Student: The target is a DUF3291 domain-containing protein from Shimia.

Target sequence: MVLVAIGAAKLLHWWDMPQFTVLTALSLRQARAMEENLRADVFPHANHFFSLTVWTSPAAMRRFATSGAHRHALKMGSRLTDTSRFHVYWAEEIPRIPDALAEWHTALPEPLRAQVPRDAA

Starting minibinder: DDDDDDDDSRRRLYRFARVVSRFLKKSGLSGELVEKIFKVVDNNEGSSKKDLIMQIFFLVLLDLIEYEGIDDPSVVFEYFIKLYRLLS

Folding the sequences together gives this model.
Amino acid sequence: MVLVAIGAAKLLHWWDMPQFTVLTALSLRQARAMEENLRADVFPHANHFFSLTVWTSPAAMRRFATSGAHRHALKMGSRLTDTSRFHVYWAEEIPRIPDALAEWHTALPEPLRAQVPRDAA
Amino acid sequence: DDDDDDDDSRRRLYRFARVVSRFLKKSGLSGELVEKIFKVVDNNEGSSKKDLIMQIFFLVLLDLIEYEGIDDPSVVFEYFIKLYRLLS
Repeated sequence: MVLVAIGAAKLLHWWDMPQFTVLTALSLRQARAMEENLRADVFPHANHFFSLTVWTSPAAMRRFATSGAHRHALKMGSRLTDTSRFHVYWAEEIPRIPDALAEWHTALPEPLRAQVPRDAA
Repeated sequence: DDDDDDDDSRRRLYRFARVVSRFLKKSGLSGELVEKIFKVVDNNEGSSKKDLIMQIFFLVLLDLIEYEGIDDPSVVFEYFIKLYRLLS
């Protein structure tokens, strides 16, 4: 069993792309440096940037989310992006990107699902 | 500010993708990145051409940082400007 975290963000202004990319890269380096990290990717999809991270434990994922370069990236990134939403779920193996996107879209808890407009473009 | 005429806009987007791909190959960056770029161009459902261009910028800049080890924001911004000029 592996823990999967997938979230989406939309960049507010094109001129923030260099800063957004640097923050993303630093966060990916932090995640990938942790022994409990099995995968860390960021990719564009449907006018959003998705992050996909896969972990062996919830404690490791929480530590990644609340400290280091990623903590700073979240603080800075809140000024650069809109509609950042995360879904966390258990899987038997590291998911393929299409499968993780399907989980993000269809498995959101009802309160979060209501907050994700179909026309978020 | 040209309208996004399907044929003309698509040709410009593919030309941009080809120019960026040639630049990446000359720089020794992977074919996986080139494949991702053309997937962005091919999968334009629900996305404006501006958004697709920005997605290409993101993929290129991220790969430059990860592959070349460039983490200086000023240098990343210089590459962003170079990519932006390729649009013309």

Tutor: Every structure here, and every gain, loss or tie in binding, is a computational estimate rather than a measurement.

Student: Are the binder mutations M54L and F77Q harmful or helpful to the complex?

Tutor: Helpful, by prediction, and this becomes the current lead. Leu54 in binder helix 3 keeps methionine's contacts with target Trp14 and Met17, while Gln77 in helix 4 meets target Pro18 as phenylalanine did. Binder Ser47 and Gln55 gain hydrogen bonds to the backbone of target Ala46. The fit may have shifted favorably, but neither mutation can be credited alone.

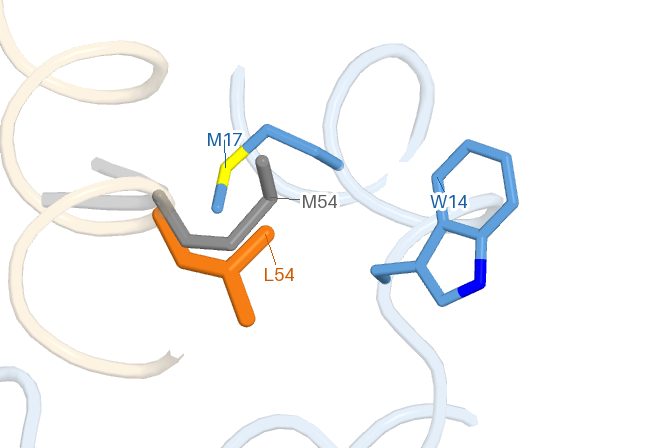
M54L beside target Trp14 and Met17, with the old side chain gray, the new one orange and target residues blue. Throughout, dashed lines are the polar contacts of just the one model drawn; the text counts only contacts that most of the models share.

Student: How does I65R alter the interaction?

Tutor: The predicted interaction is greatly diminished. Ile65 in helix 3 rests against target Thr21, Val22 and Ala25. With arginine, no reliable bound arrangement emerges. A long, charged side chain probably suits this largely nonpolar patch poorly, particularly with target Arg29 nearby.

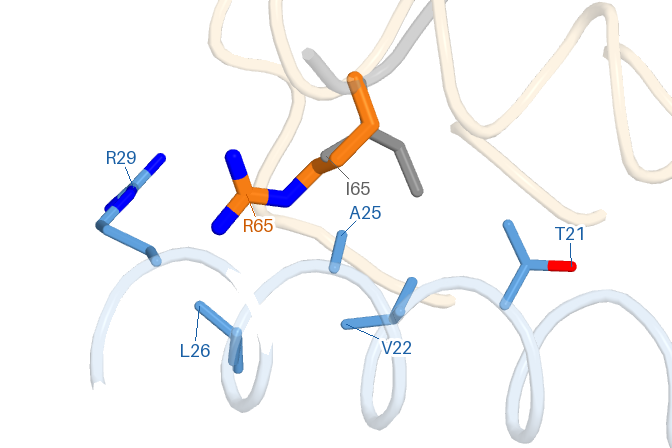
I65R with target Thr21, Val22, Ala25, Leu26 and Arg29.

Student: Does the variant with D71A and F80V outperform the current lead?

Tutor: No, it is predicted to underperform badly, and its placement is uncertain. The binder's loop residue Asp71 forms a salt bridge with target Arg29, and Phe80 in helix 4 covers target Trp14, Met17 and Pro18. Alanine removes the charge and valine has far less reach than the ring, so either could be responsible.

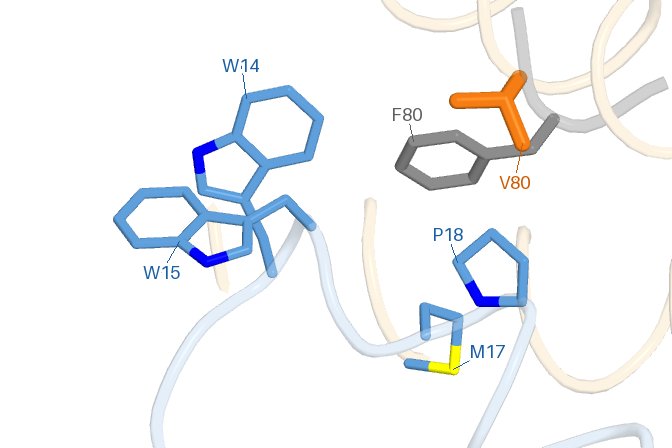
F80V with target Trp14, Trp15, Met17 and Pro18.

Student: Do L62Y and F80L make a stronger binder?

Tutor: No, a much weaker one in the prediction, with no dependable docking. Leu62 in helix 3 fits against target Thr21, Ala25 and Leu28. Tyrosine may crowd that spot, while leucine at 80 gives up the broad aromatic face. Their effects cannot be separated here.

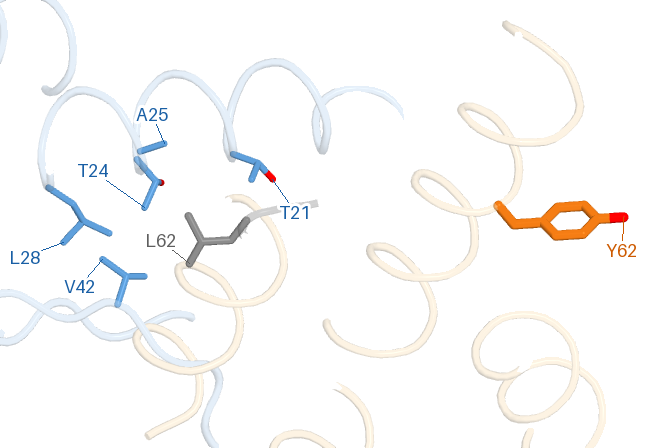
L62Y, laid onto the earlier design's pose, with target Thr21, Thr24, Ala25, Leu28 and Val42.

Student: Is the binder worse after S47L?

Tutor: No, it is expected to bind about the same, so the current lead stays. Leucine trades this loop serine's hydrogen bond to the target's Ala46 backbone for packing against Ala46 and Asn47. The two effects may roughly cancel.

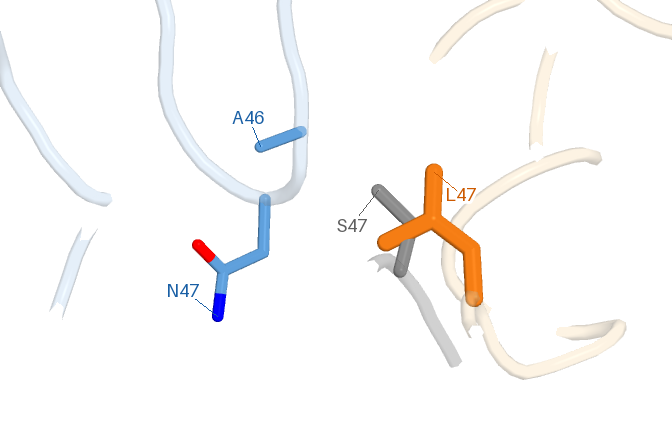
S47L beside target Ala46 and Asn47.

Student: Do L62F and E66D harm or help the complex?

Tutor: They are predicted to harm it greatly. Phe62 still meets target Thr21, Ala25 and Leu28, but Asp66, also in helix 3, only grazes target Arg32, where the longer glutamate made a salt bridge. Binder Ser47 loses its hydrogen bond, and Gln77 leaves target Pro18. The shorter acid, the bulkier ring or both may be at fault.

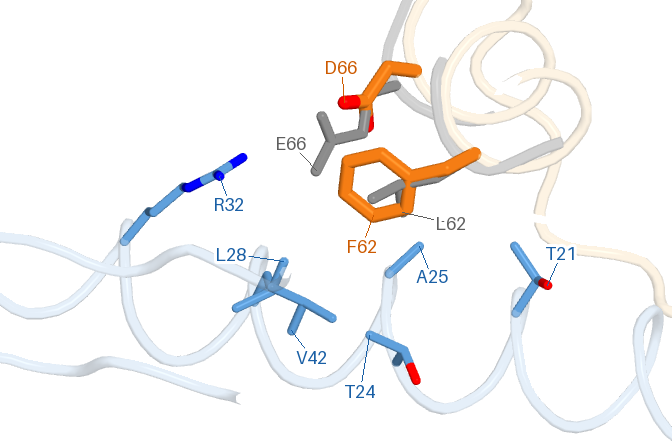
L62F and E66D with target Thr21, Thr24, Ala25, Leu28, Arg32 and Val42.

Student: What does Q55D do to the interaction?

Tutor: The modelled interaction is diminished. Gln55 in helix 3 lies against target Pro44 and hydrogen-bonds to the Ala46 backbone. Aspartate keeps the Pro44 contact but loses that bond, and binder Ser47 loses its own. Being shorter and lacking a side-chain hydrogen-bond donor, aspartate is probably a poor substitute.

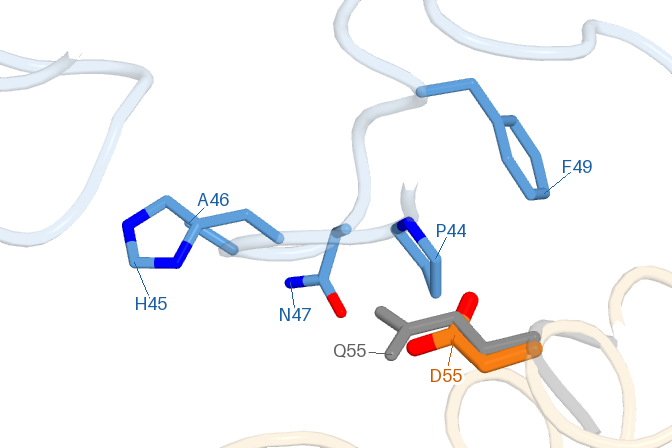
Q55D with target Pro44, His45, Ala46, Asn47 and Phe49.

Student: Does combining F58L and L61I beat the current lead?

Tutor: No, predicted binding falls far behind, without a trustworthy bound position. Phe58 in helix 3 sits among the target's helical Met17, Phe20, Thr21 and Thr24 and its strand residues Val42, Pro44 and Phe49. Leucine probably underfills this pocket, though isoleucine's different branching may also disturb the contact Leu61 makes with target Thr21.

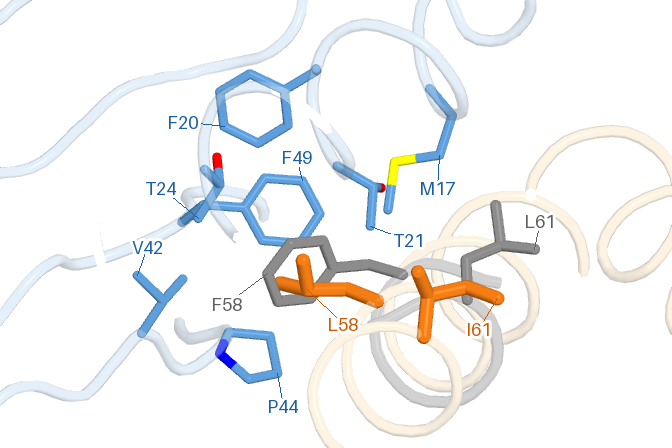
F58L and L61I with target Met17, Phe20, Thr21, Thr24, Val42, Pro44 and Phe49.

Student: Is the S47Q variant a stronger binder?

Tutor: Yes, it is predicted to be stronger and becomes the current lead. Where serine bonded to the target's Ala46 backbone, glutamine packs against Ala46 and hydrogen-bonds to the Asn47 backbone, although binder Gln55 loses its bond to Ala46. Offering both packing and a polar tip may be its advantage over serine and leucine.

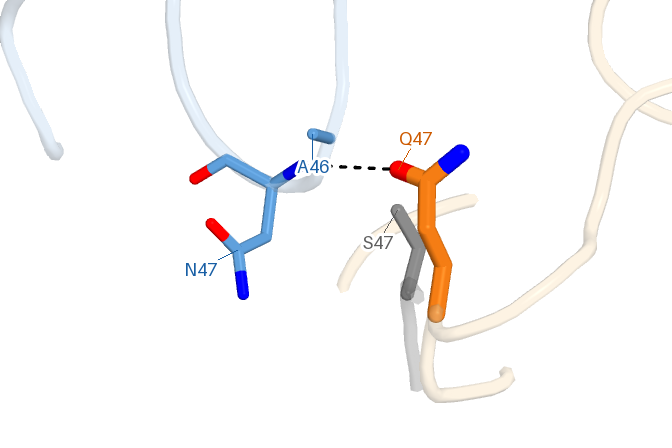
S47Q beside target Ala46 and Asn47.

Student: Does D51A leave the binder worse off?

Tutor: Yes, it is expected to bind worse. Asp51 in helix 3 leans on target Asn47, which alanine hardly reaches. Binder Gln47 also loses its packing against target Ala46, Leu59 leaves target Pro44, and Asp71 loses its salt bridge. A side chain this small may leave the wider interface less well seated.

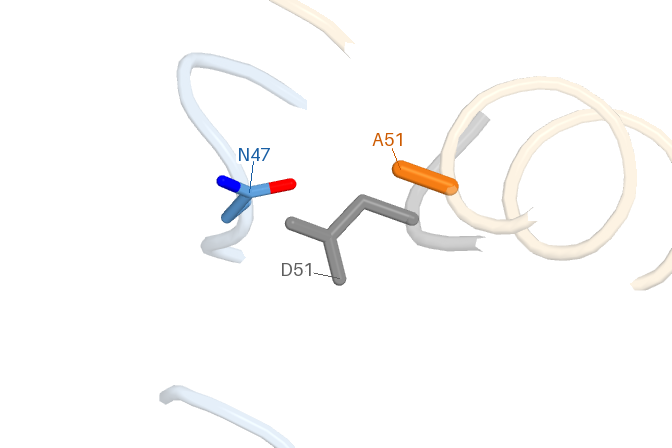
D51A beside target Asn47.

Student: Are L59I and F80L harmful or helpful?

Tutor: Very harmful, according to the prediction. Ile59 in helix 3 fails to maintain leucine's contact with target Pro44, and Leu80 keeps target Trp14 and Pro18 but misses Met17. Binder Pro73 picks up target Gln19, yet Tyr84 loses target Trp14 and the Asp71 salt bridge disappears. Thinner packing at both mutated sites could explain the drop.

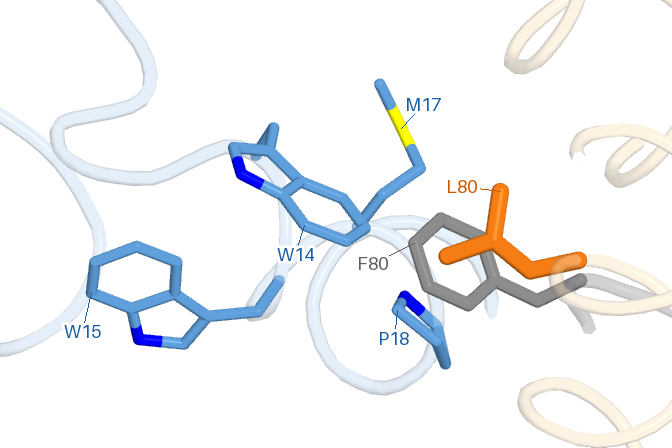
F80L with target Trp14, Trp15, Met17 and Pro18.

Student: How do V76R and Y84H change the interaction?

Tutor: The computed interaction is sharply diminished, and the binder has no convincing placement. In helix 4, Val76 nestles against target Pro18 and Val22, and Tyr84 against target Trp14. Arginine brings bulk and charge to a nonpolar patch, while histidine offers a smaller, more polar ring. Either might be costly.

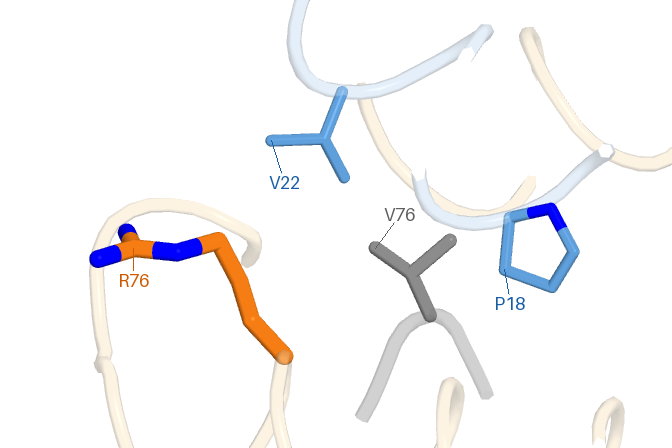
V76R, laid onto the earlier design's pose, with target Pro18 and Val22.

Student: Does the D42E variant outperform the current lead?

Tutor: No, it underperforms in the prediction. Neither acid at this helix 2 position makes lasting contact with the target, so the contacts do not explain the result.

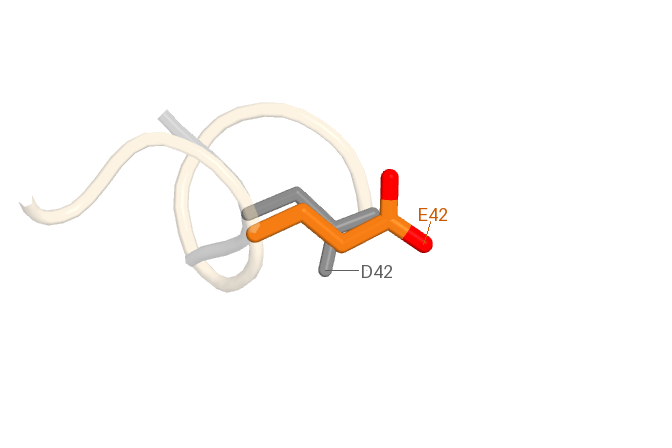
D42E, with no target residue close enough to be drawn.

Student: Is the variant with V19K and P73V a stronger binder?

Tutor: Yes, it is predicted to be stronger, and both mutations enter the current lead. In helix 4, Pro73 only brushes target Val22, whereas valine packs against Gln19 and Val22. Binder Gln55 regains its bond to the target's Ala46 backbone, while Gln47 loses its bond to target Asn47. The added packing is a plausible cause. Position 19 in binder helix 1 has no stable target contact before or after, but an indirect contribution remains possible.

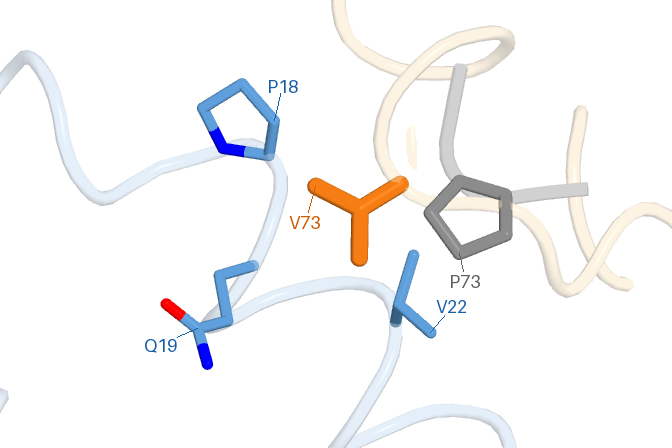
P73V with target Pro18, Gln19 and Val22.

Student: Is the binder worse after D51T?

Tutor: No, it is expected to bind better, and this becomes the current lead. By now binder Asp51 only skims target Asn47, and threonine restores the packing. Its branched side chain may fill space that alanine leaves empty and fit more snugly than aspartate.

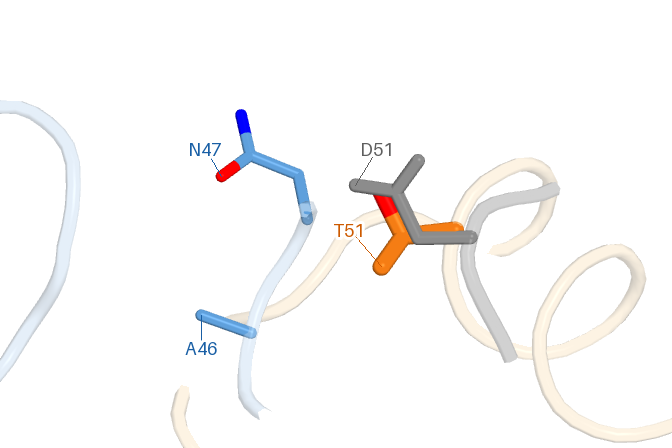
D51T beside target Ala46 and Asn47.

Student: On this lead, is D42E harmful or helpful?

Tutor: Neither; the prediction is roughly neutral, and Asp42 stays. Again neither acid engages the target steadily, so the earlier penalty may reflect the surrounding sequence or variation between predictions.

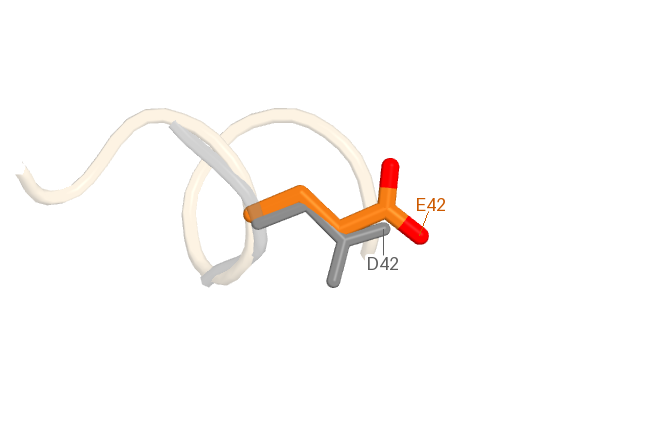
D42E, with no target residue near enough to show.

Student: How do N43E and E45K affect the interaction?

Tutor: They leave predicted binding essentially unaltered and are not kept. Both lie in a binder loop. Position 43 has no persistent target contact either way, and Lys45 loses glutamate's contact with target Ala120, which suggests that contact matters little.

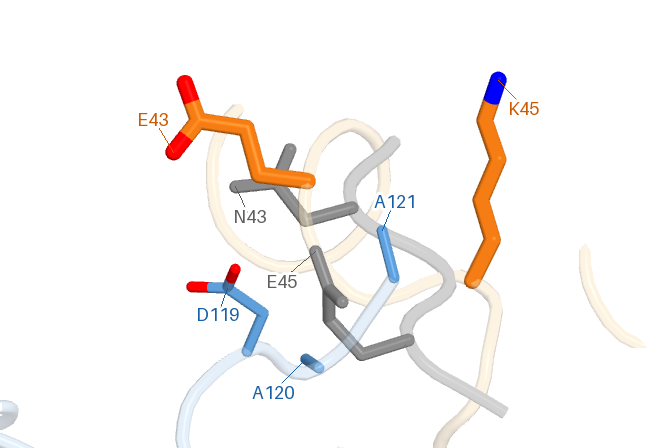
E45K and N43E with target Asp119, Ala120 and Ala121.

Student: Does the F58H variant outperform the current lead?

Tutor: No, it is predicted to underperform. His58 keeps target Met17, Phe20, Thr21, Thr24 and Phe49 and adds a hydrogen bond to Thr21. However, it loses target Val42 and Pro44, and binder Leu59 also leaves Pro44. The new bond apparently cannot make up for a smaller, more polar ring in this mostly hydrophobic pocket.

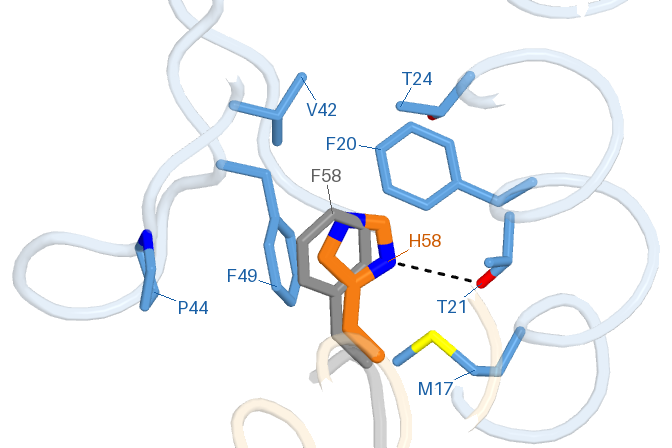
F58H with target Met17, Phe20, Thr21, Thr24, Val42, Pro44 and Phe49.

Student: Which design is best overall?

Tutor: The one carrying V19K, S47Q, D51T, M54L, P73V and F77Q. Its predicted binding is far better than the starting design's, and its interface is modelled with confidence.

Final sequence: DDDDDDDDSRRRLYRFARKVSRFLKKSGLSGELVEKIFKVVDNNEGQSKKTLILQIFFLVLLDLIEYEGIDDVSVVQEYFIKLYRLLS

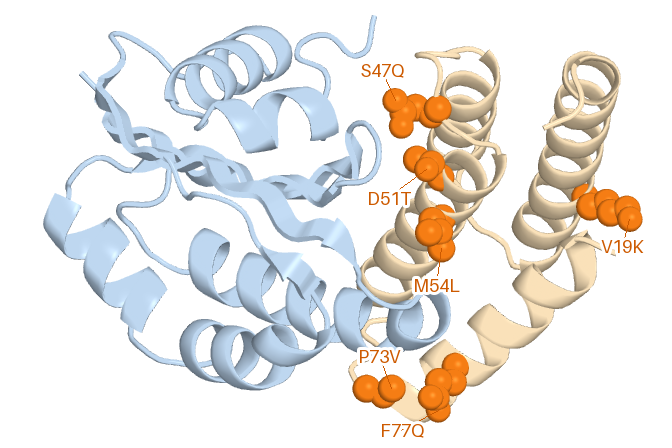
The final complex, with the target pale blue, the binder pale orange and side chains that differ from the start as orange spheres.

Student: What does this target want from a binder?

Tutor: The predictions favor a close-fitting hydrophobic face on binder helices 3 and 4. Phe58 fills the pocket between the target's helix and strands, and Ile65 lies against target Thr21, Val22 and Ala25. Leu54, Leu59, Leu61, Leu62, Val73, Val76, Phe80 and Tyr84 extend that face, though they were only changed in pairs, so their individual importance is less certain.

At the edges, the predictions favor uncharged polar side chains, Gln47, Thr51 and Gln55, against the target's Pro44 to Asn47 stretch, and Glu66 is long enough to reach target Arg32. The salt bridge from Asp71 is absent from the best design, so it appears dispensable.

They argue against putting arginine into the nonpolar face, shrinking the rings at 58 or 80, enlarging Leu62, and cutting back to alanine at 51 or aspartate at 55 or 66. The warnings for 62, 66, 76 and 80 rest on paired mutations alone.